Designing a minibinder against FlgB

The target is the flagellar basal body rod protein FlgB from Planctomycetota: MGLSDTNVVLLSKLLDLTATKNKVIANNIANVNTPGYKKSDVSFEKELIKAVESKDIRKIQNLQESISVSNAKGTRKSGNNVDLDQELVSFYQMSDRHNIYLEILSQKFKGMIAAIQGK

The starting binder is: MTELEKEIARAKKNIRVAGLILDTAEGVIKAVKKKIKTAKDLYDLVKEGKKASVQALINYLEGLLKTFEDIYETSLKAYKRWKKELKKLEKEAQ

Backbone model:
Amino acid sequence: MGLSDTNVVLLSKLLDLTATKNKVIANNIANVNTPGYKKSDVSFEKELIKAVESKDIRKIQNLQESISVSNAKGTRKSGNNVDLDQELVSFYQMSDRHNIYLEILSQKFKGMIAAIQGK
Amino acid sequence: MTELEKEIARAKKNIRVAGLILDTAEGVIKAVKKKIKTAKDLYDLVKEGKKASVQALINYLEGLLKTFEDIYETSLKAYKRWKKELKKLEKEAQ
């Protein structure tokens, strides 16, 4: 598998990871008023860096995100630790990354299509 | 390598490239549809003042979905074209 195949696999994995993180963030937002609720966090960046540095495409493909319940102290007396403004900022940040990855991948695919169409 | 053998190799390569695009775009389309659903669920949960920015995200994602659906359809046409061409070339080579 060549270097450009590795880039497609990496971008595809990044899309999956950011979509998963956004779903978890949206679930936290949905529970902003649930007494005792502790938000879930998604982590993948450290494991992703390791997988990319290994240059092993199978490690990138098999990368698993870590989902954990946050013990962070909240400011709410209900015991809920969801900060709605912070979760919304995180959602938009991950959405921006997701959209950037989609644009890069679409440009790459358009180039590959042109090559196989004889251009 | 003969010119016919070179044309067969080119057709096989193009089929493989189109197949990679099809497999990947199918996965991307599923993921983008899931993200659109998540964004629509978020739209229902946020305060009125935040709805416009969530709607803008939904609209952008729907545009990207269309882009990848077009990529998929174009790649499918190329895949079918090169499979047909490969059949012709292999019959000629017998």

All structures and binding outcomes here are computed, and none has been checked by experiment.

Q: Binder Ala39, in helix 1, has no steady contact with the target. A39T: keep or toss, binding-wise?

A: Keep; predicted binding improves. Thr39 grazes target Phe91 and the pose shifts, bringing binder Lys35 against target Asn22 and binder Leu45 against target Ile29. The gain may owe more to this reseating than to threonine's own light contact. This mutant becomes the baseline, the best design so far, on which further mutations are made and judged.

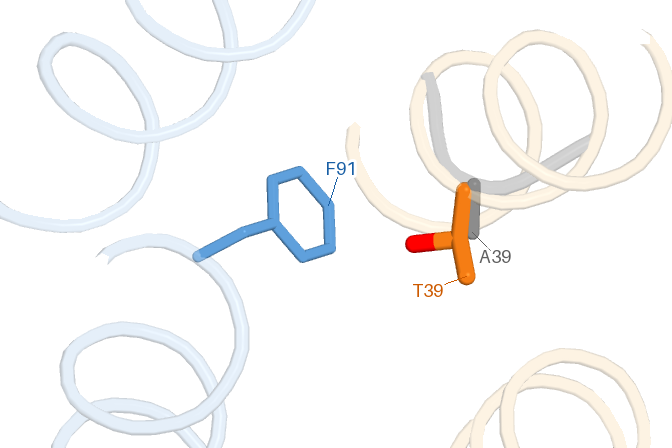
A39T near target Phe91, with the old side chain gray, the new one orange and target residues blue. Dashes in these pictures mark polar contacts in a single prediction; the description keeps to bonds found in a majority of the models.

Q: Binder Ala18, in helix 1, lightly touches target Ile116. What verdict would you give A18N for binding the target?

A: Unfavourable; predicted binding goes down. The binder adopts a different pose, with Asn18 brushing target Ile29 instead. A larger, polar side chain may fit poorly beside the nonpolar Ile116. The baseline keeps alanine.

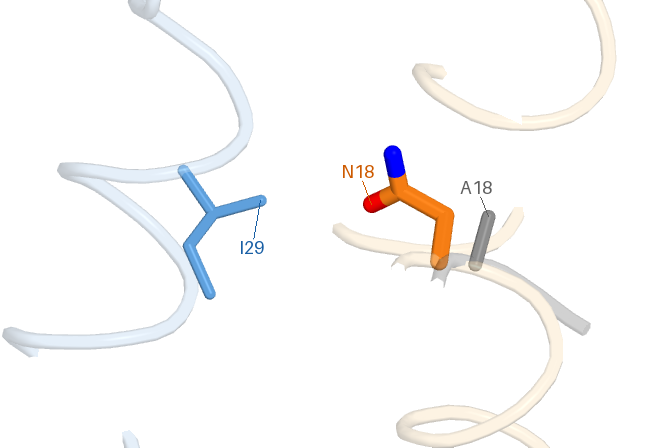
A18N with target Ile29, the old binder laid onto the new pose.

Q: Binder Leu61, in helix 2, skims target His98, Asn99 and Leu102. Explain how L61I changes binding to the target.

A: It leaves predicted binding as is, so the baseline stands. Ile61 skims only Asn99, the pose shifts, and binder Arg10 loses target Lys119. These contacts probably contribute little.

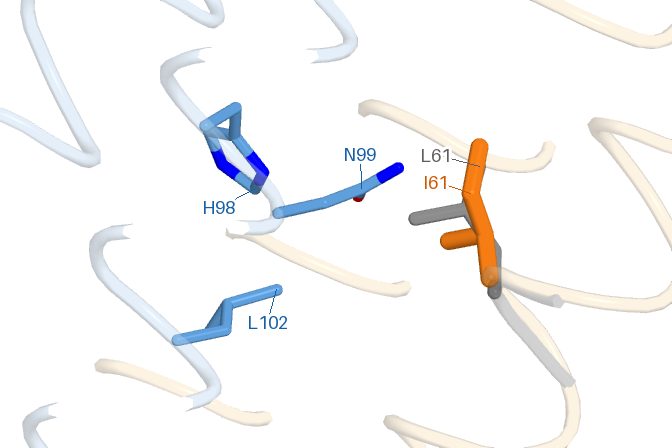
L61I with target His98, Asn99 and Leu102.

Q: Binder Glu85, in helix 2, makes no lasting target contact. E85L: keep or toss?

A: Either. Modelled binding is unaffected, and Glu85 stays. Leucine makes no lasting contact either, which likely explains why removing the charge matters little. Elsewhere, binder Lys35 settles against target Ser95.

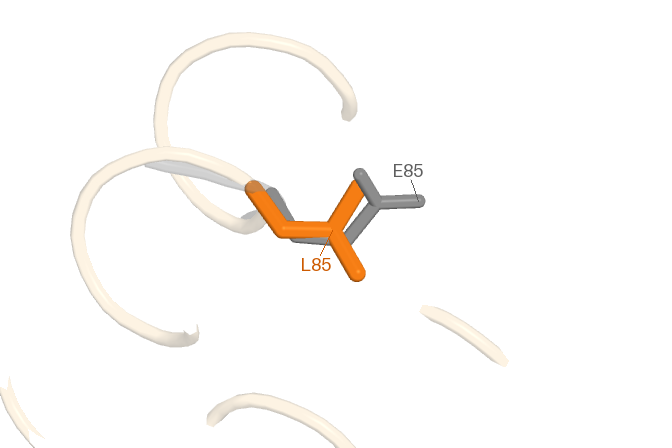
E85L, with no target residue close enough to draw.

Q: Binder Leu45, in helix 1, rests on target Ile29 and Ala30. What is your verdict on L45I?

A: Neutral; predicted binding is flat, and the baseline is unchanged. Isoleucine covers the same residues, suggesting that this nonpolar patch accepts either branching pattern.

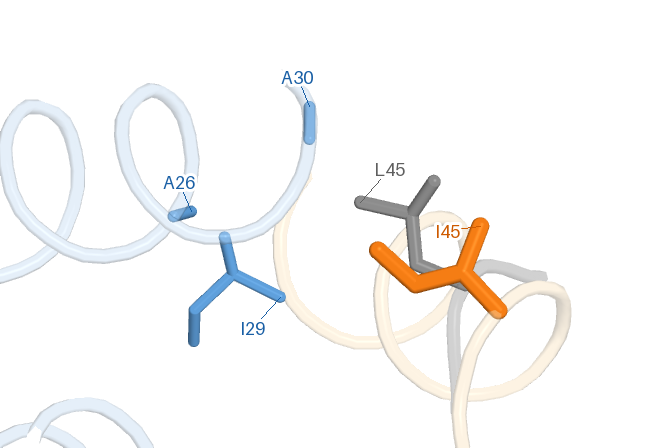
L45I with target Ala26, Ile29 and Ala30.

Q: Binder Ser53, in helix 2, hydrogen-bonds to target Tyr92. How does S53G change binding?

A: Predicted binding holds level, and serine stays. Gly53 only grazes Tyr92, but the backbone of binder Val54 now hydrogen-bonds to that tyrosine, perhaps making up for the lost hydroxyl.

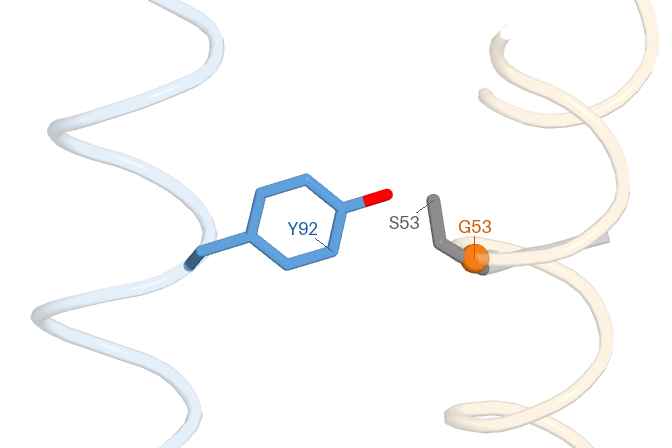
S53G with target Tyr92.

Q: Binder Thr67, in helix 2, just reaches target Ser106 and Lys110. T67E: keep or toss?

A: Either. Computed binding is about the same, so the mutation is not carried forward. Glu67 hydrogen-bonds to Ser106 and lies against Lys110, forming a salt bridge, while binder Lys35 settles against target Ser95. However, Glu67 also sits near target Glu103, and repulsion between these like charges may cancel the gains.

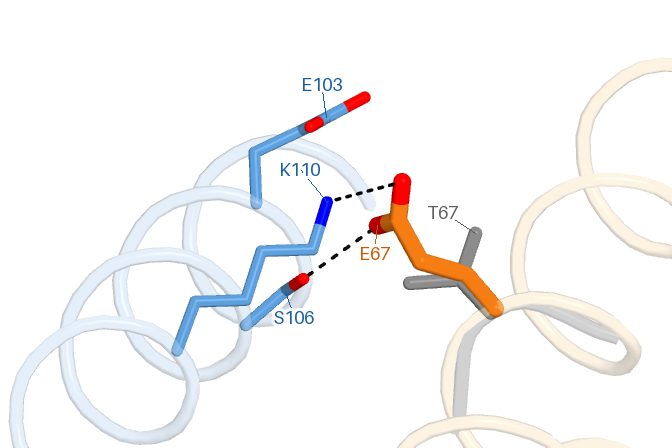
T67E with target Glu103, Ser106 and Lys110.

Q: Binder Leu42, in helix 1, nestles against target Ile29, Leu88 and Phe91. What verdict would you give L42W?

A: Unfavourable; modelled binding goes down, and leucine stays. Tryptophan keeps those partners and adds target Ile25 and Ala26. Binder Val28 gains target Leu102, and binder Lys35 gains packing with target Ser95 and a hydrogen bond to His98. But binder Thr24, Lys35 and Leu45 lose target Val8, Asn22 and Ile29, respectively. The bulky ring probably disturbs how the rest of the helix sits.

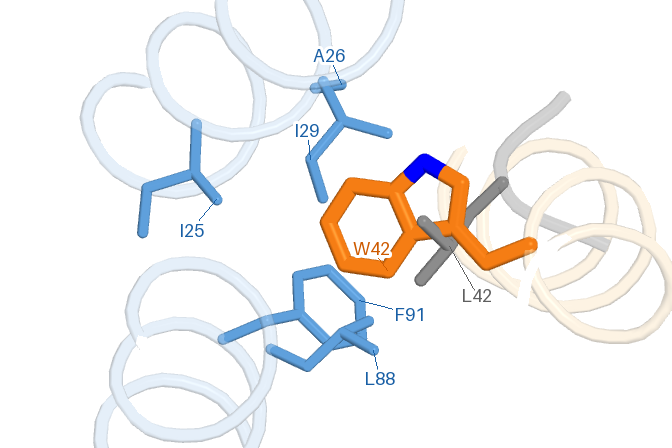
L42W with target Ile25, Ala26, Ile29, Leu88 and Phe91.

Q: Binder Thr38, in helix 1, leans on target Phe91. Explain briefly how T38M changes binding.

A: It leaves predicted binding as is, and the baseline stands. The longer methionine keeps Phe91 and reaches target Asn22, Lys23 and Ala26. Binder Leu20 gains target Val8, while binder Leu45 loses target Ile29. The gains and the loss may offset one another.

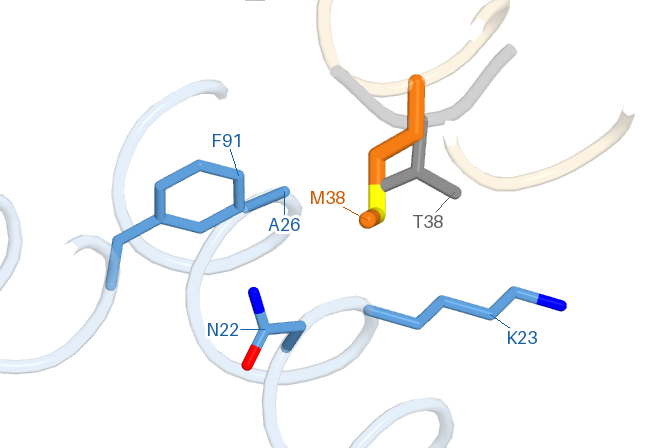
T38M with target Asn22, Lys23, Ala26 and Phe91.

Q: Binder Val32, in helix 1, sits against target Leu102. V32I: keep or toss?

A: Either. Predicted binding is unaffected, and valine stays. Isoleucine meets the same leucine, and its extra carbon finds no new partner, so valine seems large enough.

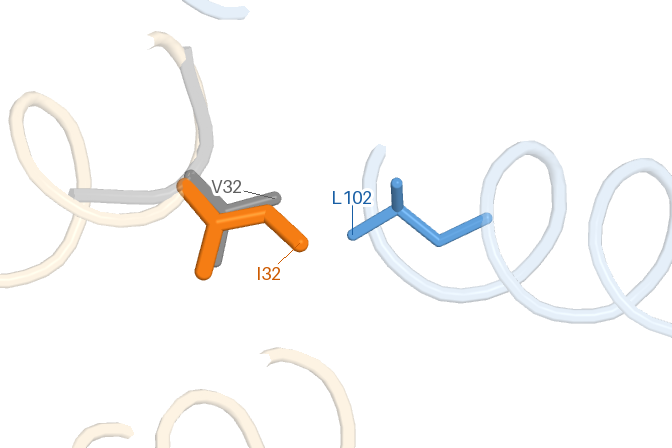
V32I with target Leu102.

Q: Binder Asn14, in helix 1, lies against target Ile116. What is your verdict on N14M?

A: Unfavourable; computed binding goes down, so the mutation is dropped. Methionine also lies against Ile116, which would seem a good nonpolar match. The contacts do not explain the decline.

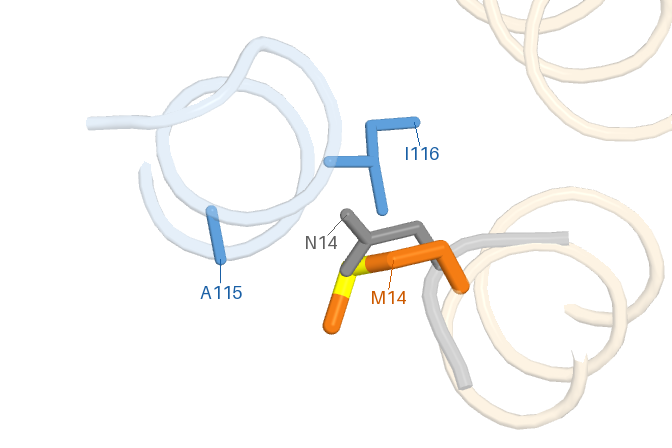
N14M with target Ala115 and Ile116.

Q: In the baseline, binder Leu57 of helix 2 contacts target Ser95. How does L57K change binding?

A: Predicted binding stays about level, and leucine is retained. Lys57 runs along target Tyr92 and forms a salt bridge with Asp96. Binder Lys35 gains packing with target Ser95, and binder Arg10 loses target Lys119. The ion pair may simply substitute for leucine's packing.

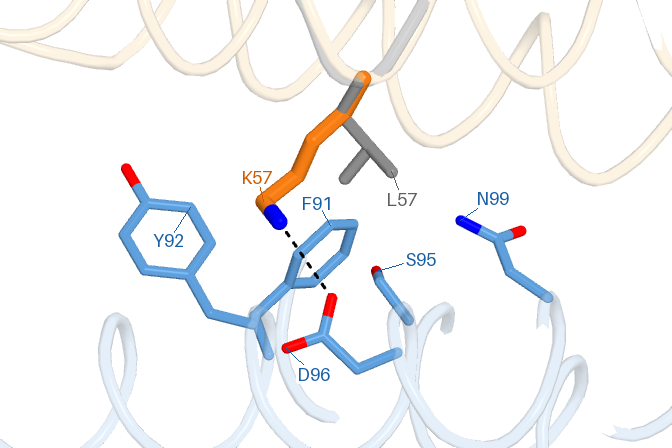
L57K with target Phe91, Tyr92, Ser95, Asp96 and Asn99.

Q: Binder Ala31, in helix 1, has no consistent target contact. A31I: keep or toss?

A: Keep; predicted binding improves. Isoleucine reaches target Leu15 and Asp16, with no contact lost elsewhere. It likely fills a gap that alanine is too short to span, offering Leu15 a nonpolar partner. The baseline now carries A39T and A31I.

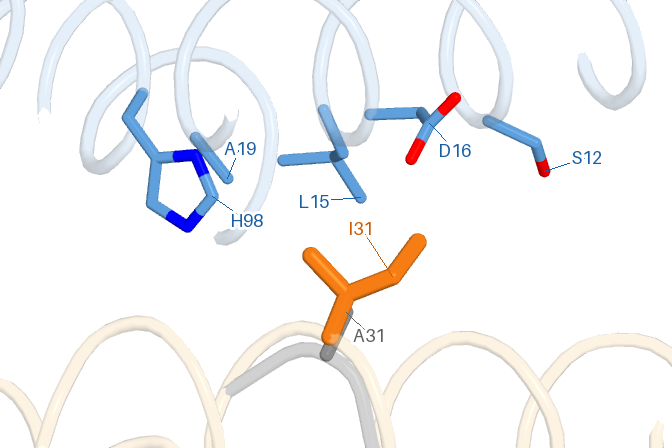
A31I with target Ser12, Leu15, Asp16, Ala19 and His98.

Q: Binder Tyr60, in helix 2, rests on target Asn99 and hydrogen-bonds to Glu103. What verdict would you give Y60K?

A: Neutral; modelled binding is flat, and tyrosine stays. Lysine gives up the Asn99 packing but forms a salt bridge with Glu103, apparently an even trade.

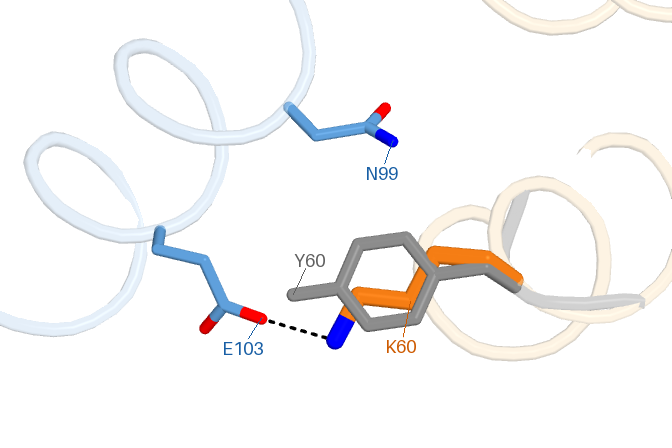
Y60K with target Asn99 and Glu103.

Q: Binder Leu64, in helix 2, fits against target Asn99, Leu102 and Glu103. Explain briefly how L64Y changes binding.

A: It leaves predicted binding as is, and the baseline stands. Tyr64 keeps these partners and hydrogen-bonds to Glu103, but binder Tyr60 loses its hold on both Asn99 and Glu103. The new tyrosine seems to take over its neighbour's role.

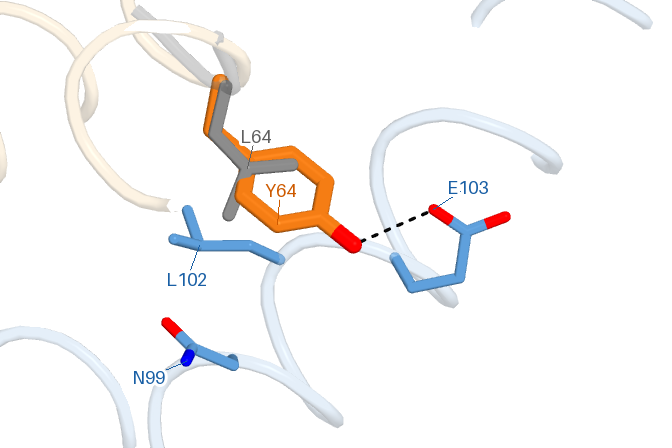
L64Y with target Asn99, Leu102 and Glu103.

Q: Binder Leu20, in helix 1, brushes target Asp5 and Met112. L20Y: keep or toss?

A: Either. Computed binding is unaffected, so leucine stays. The ring presses against target Val8 and Met112, while binder Thr24 loses Val8. Packing is probably redistributed with little net gain.

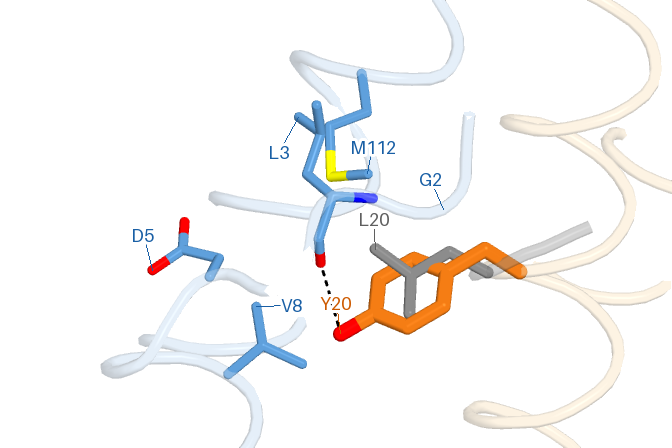
L20Y with target Gly2, Leu3, Asp5, Val8 and Met112.

Q: Binder Lys35, in helix 1, lies along target Asn22 and His98 and hydrogen-bonds to Ser95. What is your verdict on K35Q?

A: Favourable; predicted binding goes up, and the mutation joins the baseline. Gln35 keeps only His98, while binder Thr38 picks up Asn22. Lysine has no acidic partner here, so a neutral amide may cost less to bury, although the contacts alone do not establish this.

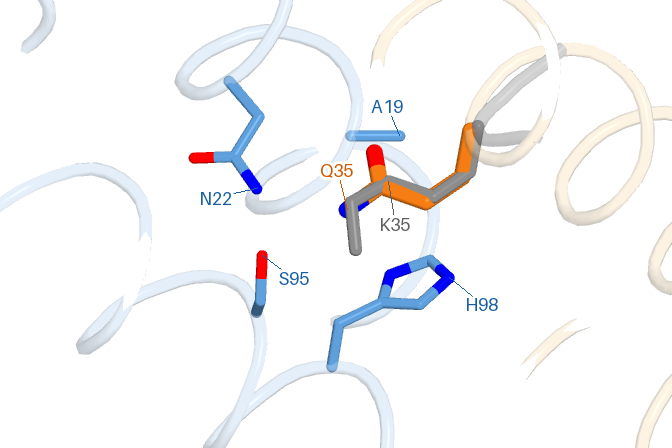
K35Q with target Ala19, Asn22, Ser95 and His98.

The best design combines A39T, A31I and K35Q. It has a confidently modelled interface and is predicted to bind far better than the start.

Its sequence is: MTELEKEIARAKKNIRVAGLILDTAEGVIKIVKKQIKTTKDLYDLVKEGKKASVQALINYLEGLLKTFEDIYETSLKAYKRWKKELKKLEKEAQ

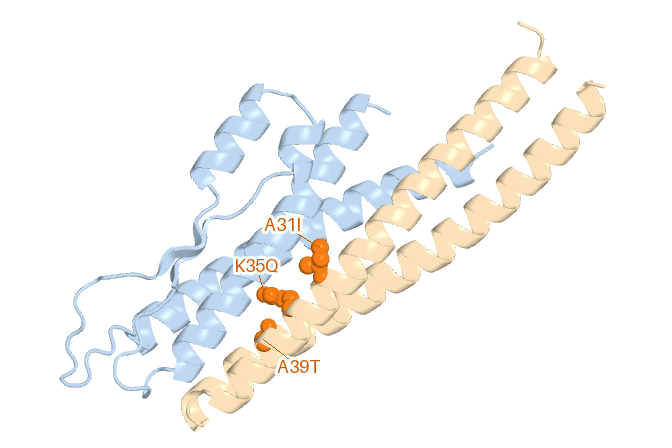
The final complex, with the target pale blue, the binder pale orange and side chains that differ from the start as orange spheres.

Against FlgB, the predictions favour a long, largely nonpolar face spread across both binder helices. At one end, binder Leu42 and Leu45 cover the target patch of Ile29, Ala30, Leu88 and Phe91. In the middle, binder Val28 and Ile31 meet target Leu15, while binder Val32, Leu64 and Phe68 gather around target Leu102. Farther along, binder Val17, Ile21, Ile71 and Ala78 cover target Phe109, Met112, Ile113 and Ile116. Several of these positions are never mutated, so their importance is inferred from contacts alone.

The favoured changes are modest and all lie in helix 1: a branched nonpolar side chain at 31, a neutral amide at 35 and a small threonine at 39. Polar contacts in helix 2 appear more flexible, since binder positions 53, 57, 60 and 67 accept substitutes, and new salt bridges bring no predicted gain. The predictions argue against tryptophan's bulk at 42, asparagine in place of the small Ala18 and methionine in place of Asn14. They favour added contact where it fills a gap without displacing the binder's other contacts.